User: How does a binder grip a surface where acidic glutamates and polar asparagines lie beside an exposed phenylalanine? The target is a leucine-rich repeat domain-containing protein from Cyanophyceae.

Target sequence: MKRISVLALSLSLWGWGYEVAIAAQPSLGSSFREWCLQRTDLSASSRKTVEVLLKKAGTSNCSQADEILSSLTELNLNFNQITDVSPLSSLSNLTELNLGGNQITDVSPLSGLTNLTELELKNNPIAQPTCPVSPSNVCFF

Starting minibinder, 91 residues: DRRRRDDRIYRFLKRMYRRTLDLMSRYAQRHPLDAELFDLMNRMQDAFDKIQFFHLRRRRRDRQRRFSRDEELQFVYELQQYRALILARLR

A model of the two together, with the target as the first chain:
């Protein structure tokens, strides 16, 4: 069975996003290394966030980037055209995270970042602003 | 006491950087951000990322960094230049 034929059938039956999103997405809480290693198969929105994070880490090496990002207590991602925050879900050492000026609608993937004391979310299209962490005054909408 | 001075300098640069981002956020509520302002903001963020990375390695006693003190000062200079250009656009 030819691999090209399987890909062609997948494309013809459904849009690119359906198969890529279901087959390629790591679960929430997966390490950044896992998101990074699969980045070419992620949805466009998840891949954008991974690429922004690789730029912040200053390396394209997934293990090295994971080590660097996981050590951060502060991360500024303002104005980066981010829509999907799921790749951030394992960065549990963060105490300050700035996501202002992005295109985020769902912040629930951040619920595991329980060390956050400041989460900046201003200028994002969040229709029902519910802070994903406690206490709720951590969040600035 | 050199460590304490370095920490004070870093906190000052971080505070200036965050205030500039806050001003951009307030500006964005009333005005679309054009491509030039996005580019300046990206360049400012890149400079600050280098400063932060250098600061974290100094704190951890990791002396195997690739940047000299002269390179760190160049990133500080770039941060302030891009910040000034941003502030001029926001007035």

Expert: Charged and polar groups give up water on binding and need partners in return, while an aromatic ring favors nonpolar cover. Every structure and outcome here is computed, not measured. Each mutant changes the binder and is compared with the best design so far.

User: Ala28 grazes target Phe79 and Asn123. Is binding diminished by Ala28Asn?

Expert: No, predicted binding is about the same. Asn28 only brushes Phe79, apparently adding little. The starting design stays.

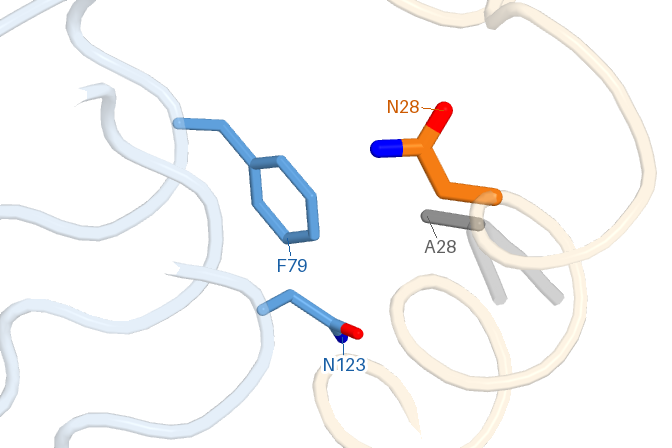
Ala28Asn near target Phe79 and Asn123, with the old side chain gray, the new one orange and target residues blue. Only one of the repeated predictions is pictured each time, with dashes for its possible hydrogen bonds; a bond that most other predictions lack is treated as absent in the text.

User: Asp46 forms a salt bridge with target Lys55, and Gln52 hydrogen-bonds to target Glu74. Is binding preserved in Asp46Asn/Gln52Arg?

Expert: No, it is predicted to fall. The mutant cannot be placed reliably on the target, so contacts offer no explanation. Neither change is kept.

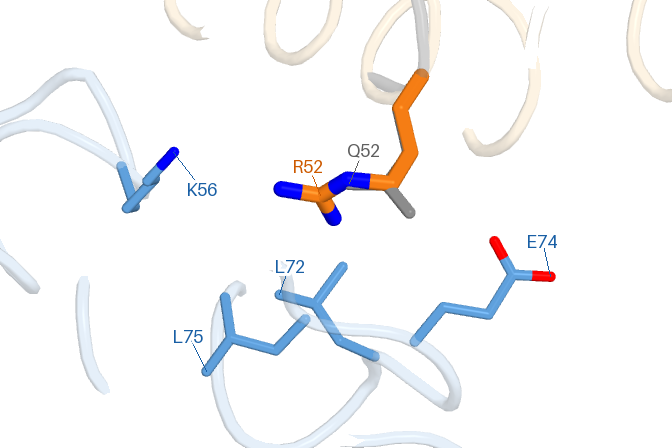
Gln52Arg, laid onto the earlier design's pose, with target Lys56, Leu72, Glu74 and Leu75.

User: Ser25, in the first helix, hydrogen-bonds to target Asn123. Does Ser25His compromise recognition?

Expert: No, predicted recognition improves. His25 keeps the bonding to Asn123, adds a hydrogen bond to target Asn78 and rests against Phe79 and Gly100. Its polar ring probably fills space that serine cannot reach. This becomes the best design so far.

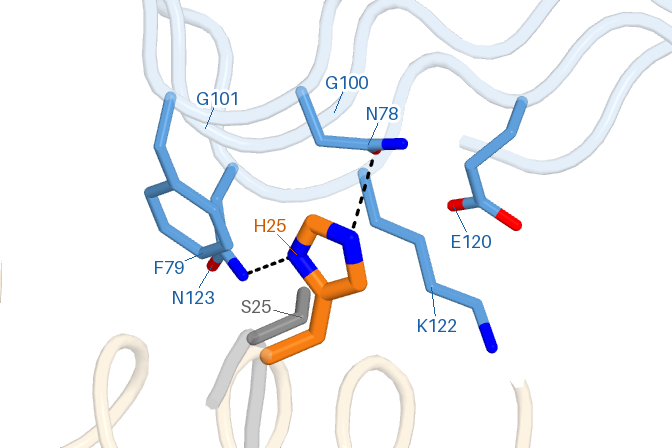
Ser25His among target Asn78, Phe79, Gly100 and Asn123.

User: Met41 lies against target Phe79, and Arg60, in a loop, skims target Ser71. Is Met41Pro/Arg60Ile expected to increase affinity?

Expert: No, a decrease is expected, and the pair is dropped. Pro41 still meets Phe79, but Ile60 has no steady partner, and binder Tyr17 and Leu33 lose their packing. Proline may distort the second helix, though neither change is tested alone.

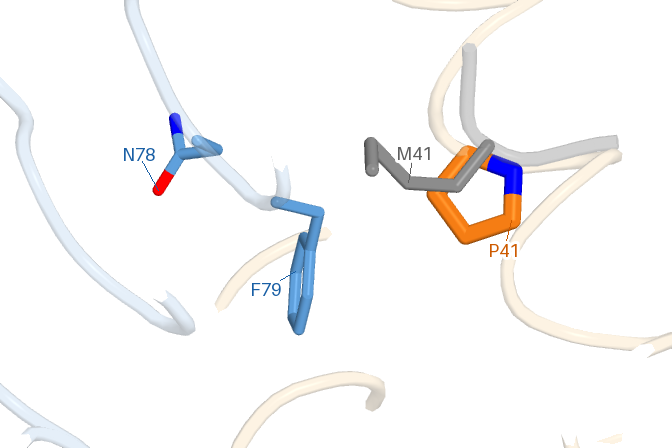
Met41Pro beside target Asn78 and Phe79.

User: Lys14 bridges target Glu74 and Glu96, while Asp46 pairs with target Lys55. Does Lys14His/Asp46Glu cost us any binding?

Expert: Yes, predicted binding drops, so both are set aside. Glu46 retains its salt bridge, but His14 only hydrogen-bonds to Glu74, and binder Tyr10 loses its bond there. Short, mostly neutral histidine probably suits these acids less than lysine does.

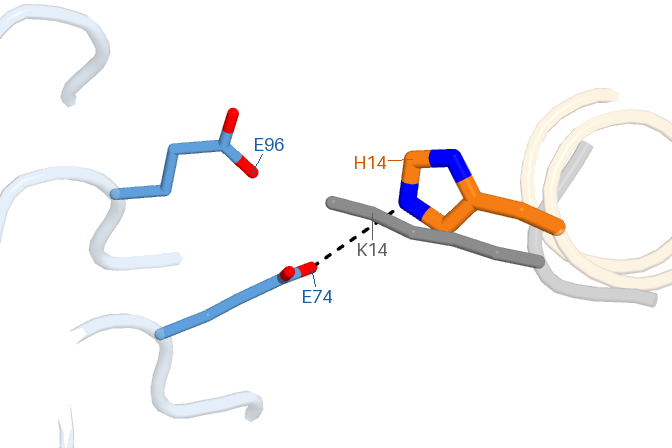
Lys14His with target Glu74 and Glu96.

User: Met41 touches target Phe79, and binder Leu56 has no steady contact. Is binding diminished by Met41Phe/Leu56Gln?

Expert: No, it is predicted to be enhanced, and both are carried forward. Phe41 covers target Asn78 as well as Phe79, while Gln56 grazes Ser71 and Leu72. Binder Ala28 settles onto Phe79 and Gln52 bonds to target Asn76, although Gln45 and Asp46 lose contacts. Broader aromatic packing may help, but the credit belongs to the pair.

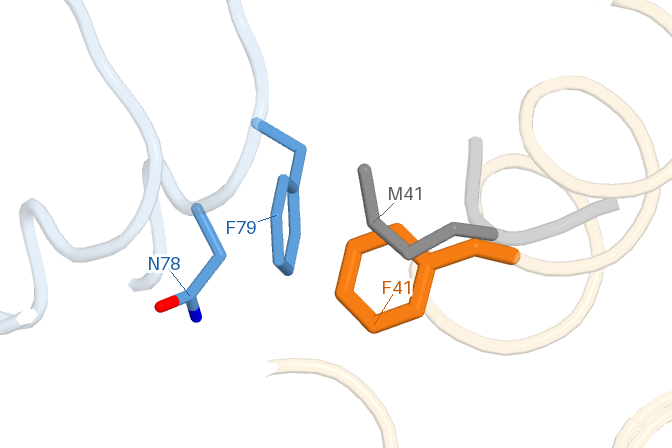
Met41Phe against target Asn78 and Phe79.

User: Arg18 bridges target Glu96 and Glu118, and Ala28 now sits on target Phe79. Is binding preserved in Arg18Trp/Ala28Gly?

Expert: No, predicted binding is greatly reduced, and neither stays. Trp18 leans on Glu118 without balancing its charge, and Gly28 leaves Phe79. Either loss could matter, as could glycine loosening the helix.

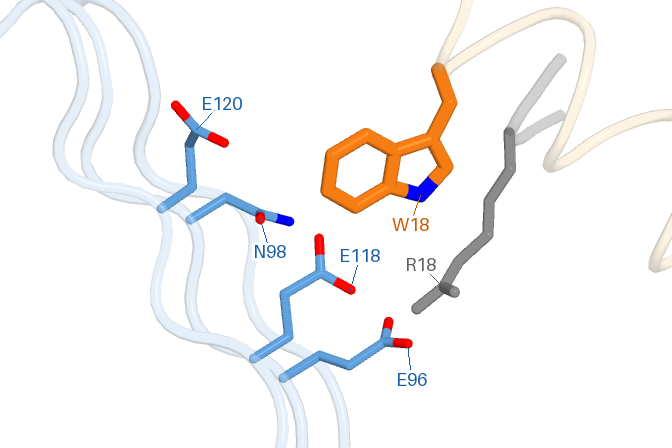
Arg18Trp near target Glu96, Asn98, Glu118 and Glu120.

User: Binder Leu73, in the third helix, makes no steady target contact. Does Leu73Glu compromise recognition?

Expert: No, predicted recognition is essentially unaffected. The glutamate finds no partner either, presumably being too remote. Leucine stays.

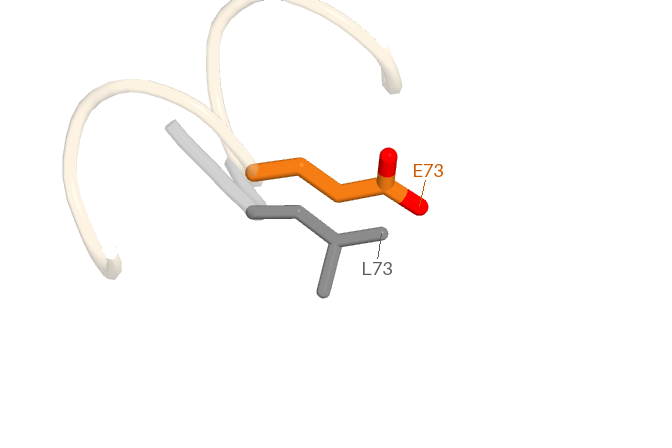
Leu73Glu, with no target residue close enough to draw.

User: Arg18 pairs with target Glu96 and Glu118, Ala28 touches Phe79, Gln29 bonds to Asn123, and Gln52 bonds to Glu74 and Asn76. Is Arg18Glu/Ala28Leu/Gln29Tyr/Gln52Met expected to increase affinity?

Expert: No, a decrease is expected, so the set is discarded. Glu18 brings negative charge near the target's acids, Tyr29 loses contact, and Met52 touches Glu74 without hydrogen bonding. Leu28 still meets Phe79. Repulsion and lost bonds plausibly contribute.

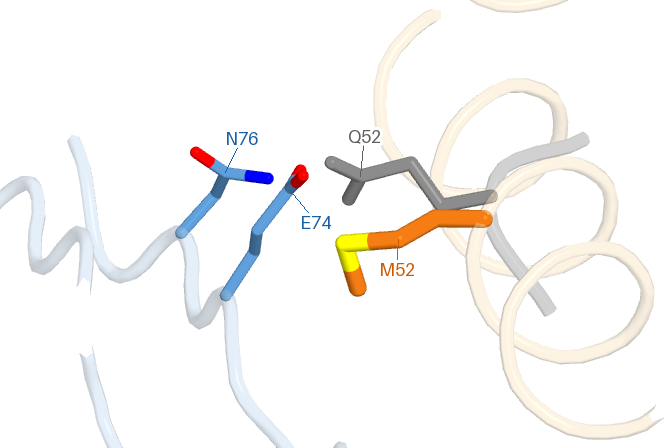
Gln52Met beside target Glu74 and Asn76.

User: Tyr10, Lys14 and Gln52 all engage target Glu74, and Phe48 brushes target Asn76. Does Tyr10Asn/Lys14Arg/Phe48Met/Gln52Asp cost us anything?

Expert: Yes, a large loss is predicted, and none is kept. Asn10 and Met48 make no steady contact, Arg14 pairs with Glu74 but misses Glu96, and Asp52 puts like charge beside Glu74. The acidic patch seems poorly matched.

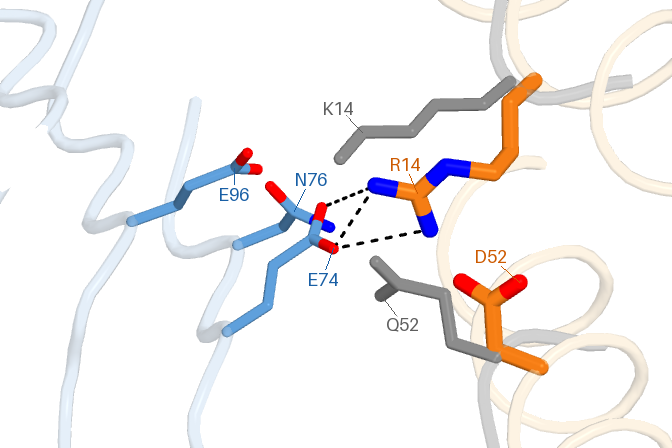
Lys14Arg and Gln52Asp with target Glu74, Asn76 and Glu96.

User: Lys14 spans target Glu74 and Glu96, and Phe41 covers target Asn78 and Phe79. Is binding diminished by Lys14Leu/Phe41Met?

Expert: Yes, sharply in the prediction, so both are dropped. Leu14 loses the acids and Met41 reaches only Phe79. Binder Gln45 and Asp46 regain contacts, apparently too little to offset the lost charge pairing and packing.

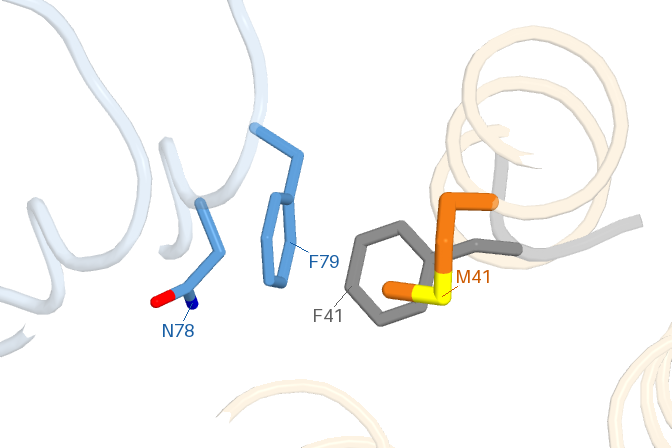
Phe41Met beside target Asn78 and Phe79.

User: Gln45 only lightly touches target Lys56, Asn76 and Asn78. Is binding preserved in Gln45Leu?

Expert: No, predicted binding falls steeply, and glutamine stays. Leu45 presses on Asn76, and binder Ala28 slips off target Phe79. The contacts don't fully explain so large a drop, but leucine may bury polar groups it cannot hydrogen-bond to.

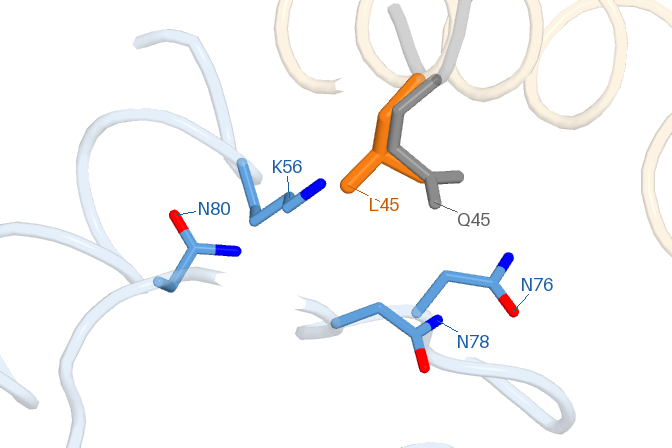
Gln45Leu among target Lys56, Asn76, Asn78 and Asn80.

User: Ala28 and Phe38 rest on target Phe79, Asp49 pairs with target Lys56, and binder Gln56 skims target Ser71 and Leu72. Does Ala28Ser/Phe38Val/Asp49Glu/Gln56Pro compromise recognition?

Expert: Yes, severely in the prediction, and the set is dropped. No dependable binding arrangement emerges. Proline may disrupt the second helix, but that is conjecture.

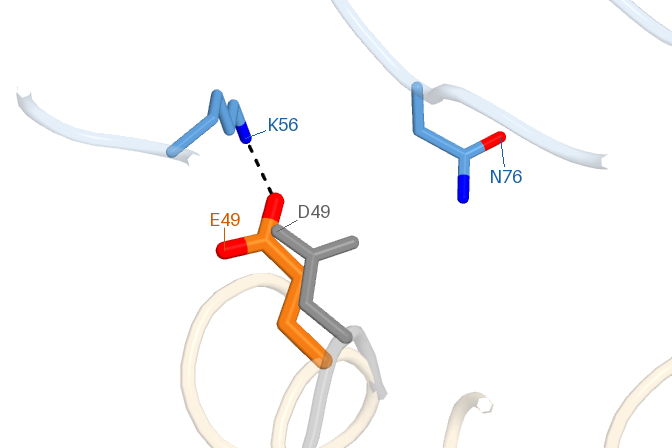
Asp49Glu with target Lys56 and Asn76.

User: Lys14 pairs with target Glu74 and Glu96, and Leu21 lies on target Asn78. Is Lys14Val/Leu21Ile expected to increase affinity?

Expert: No, a large decrease is expected, and neither is kept. Ile21 maintains its contact, but Val14 reaches neither acid, and binder Tyr10 and Ala28 lose their partners. The missing positive charge is a likely contributor.

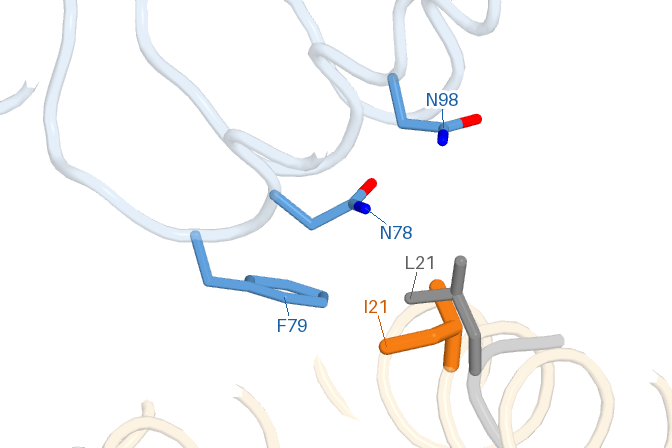
Leu21Ile near target Asn78, Phe79 and Asn98.

User: Gln29 bonds to target Asn123, Asn42 grazes target Phe79, and Met44 and Ala88 have no steady contact. Does Gln29Arg/Asn42Leu/Met44Phe/Ala88Glu cost us anything?

Expert: No, it gains predicted binding and becomes the best design so far. Arg29 only brushes Asn123, Leu42 skims target Asn78, Phe79 and Asn80, and Phe44 and Glu88 stay clear. Binder Gln45 now bonds to Asn78 and packs against Asn76, so the benefit may be indirect, with no single change to credit.

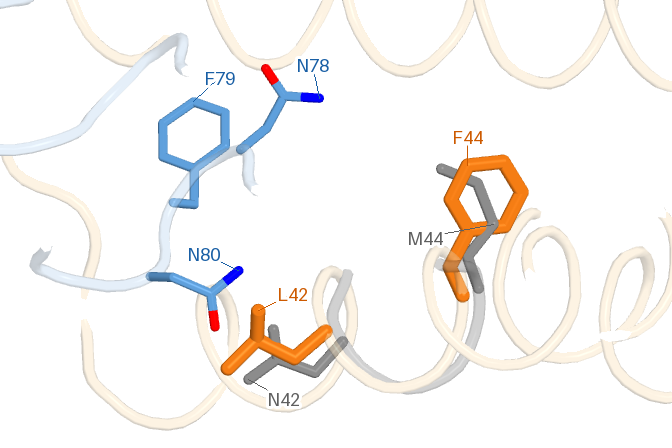
Asn42Leu and Met44Phe with target Asn78, Phe79 and Asn80.

User: Leu33, in a loop, and Phe38, in the second helix, both contact target Phe79. Is binding diminished by Leu33Val/Phe38Asn?

Expert: No, it is predicted to be enhanced, and both are carried forward. Val33 merely grazes Phe79, while Asn38 hydrogen-bonds to its backbone. Binder His25 gains a bond to target Glu120 and Gln45 to Lys56 and Asn80, though Tyr17 and Gln45 lose bonds to Asn78. Smaller side chains may let the polar groups seat better.

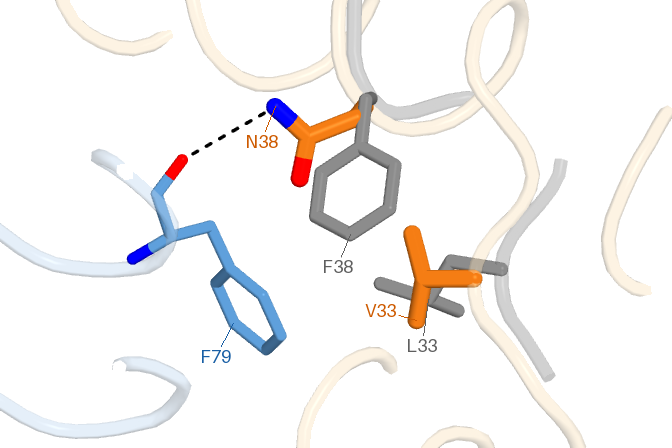
Phe38Asn and Leu33Val around target Phe79.

User: Ala28 and Phe41 touch target Phe79, Gln45 bonds to target Lys56, Asn80 and the Asn78 backbone, and binder Gln56 grazes target Thr73 and Glu74. Is binding preserved in Ala28Leu/Phe41Ile/Gln45Val/Gln56Arg?

Expert: No, predicted binding is much reduced, and none stays. Leu28 and Ile41 meet Phe79 and Arg56 meets target Leu72, but Ile41 misses Asn78, Val45 cannot replace glutamine's hydrogen bonds, and binder Asn38 loses its bond. This echoes Gln45Leu, though the causes here are entangled.

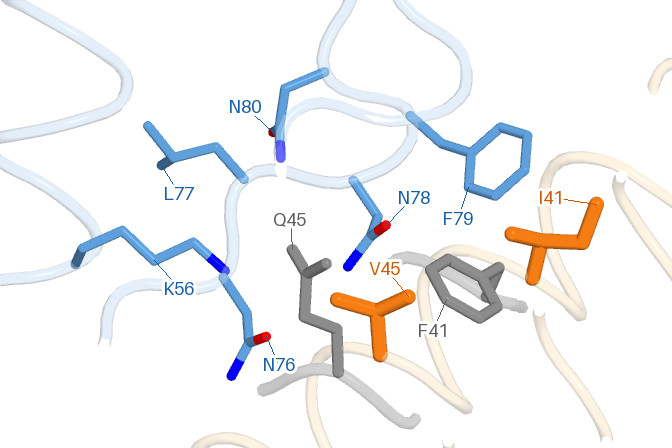
Gln45Val and Phe41Ile with target Lys56, Asn76, Asn78, Phe79 and Asn80.

User: Tyr17 brushes target Asn76 and Asn78, and Leu21 lies across target Asn78 and Phe79. Does Tyr17Asn/Leu21Gln compromise recognition?

Expert: Yes, predicted recognition suffers badly, so both are dropped. Asn17 and Gln21 make only glancing contacts, and binder His25 and Gln45 lose hydrogen bonds. The original bulk may help position those neighbors.

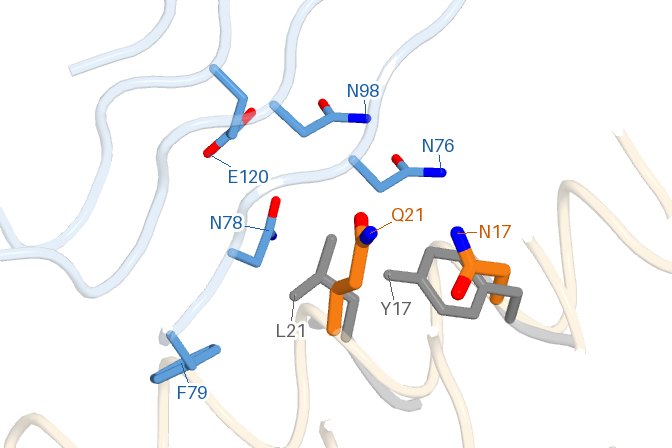
Leu21Gln and Tyr17Asn near target Asn76, Asn78, Phe79 and Asn98.

User: Binder Leu73 and Tyr82, in the third helix, have no steady target contact. Is Leu73Glu/Tyr82Phe expected to increase affinity?

Expert: No, little change is expected. Neither replacement engages the target, which probably explains why, and neither is adopted.

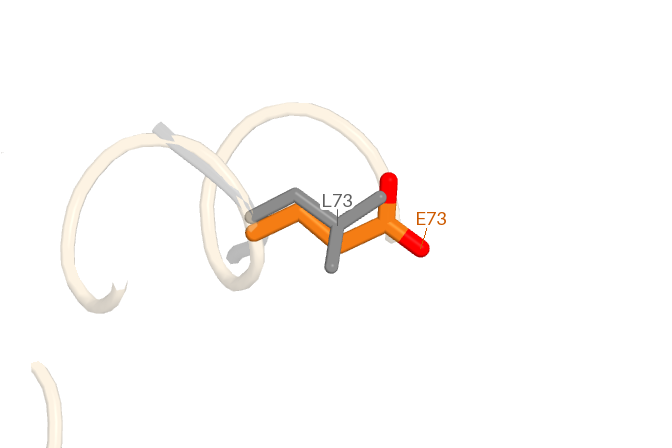
Leu73Glu, with no target residue near enough to show.

User: Which design is best overall, and what does this target want?

Expert: The best carries Ser25His/Gln29Arg/Leu33Val/Phe38Asn/Met41Phe/Asn42Leu/Met44Phe/Leu56Gln/Ala88Glu. It is predicted to bind far better than the start, with a confidently modelled interface.

Final sequence: DRRRRDDRIYRFLKRMYRRTLDLMHRYARRHPVDAELNDLFLRFQDAFDKIQFFHQRRRRRDRQRRFSRDEELQFVYELQQYRALILERLR

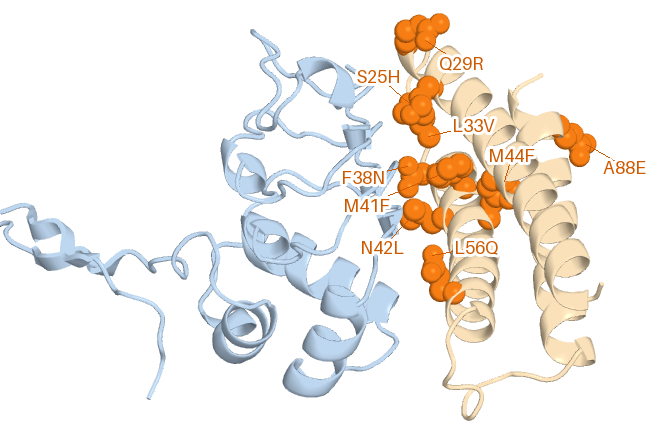
The final complex, with the target pale blue, the binder pale orange and side chains that differ from the start as orange spheres.

The predictions favor positive charge facing the target's acids: binder Lys14 between Glu74 and Glu96, and Arg18 between Glu96 and Glu118. Around target Phe79 they favor nonpolar cover from Leu21, Met24, Ala28 and Phe41, with Asn38 bonding to its backbone. Position 25 suits histidine, which both packs and hydrogen-bonds to target Glu120 and Asn123.

Along the second helix they favor polar partners: Gln45 for target Lys56, Asn78 and Asn80, Asp49 for Lys56 and Asn76, and Gln52 for Glu74 and Asn76.

They disfavor leucine at 45 most directly. Evidence from combined changes also argues against valine there, replacing Lys14 or Arg18, acids facing the target's glutamates, a polar residue at 21, and proline in the second helix.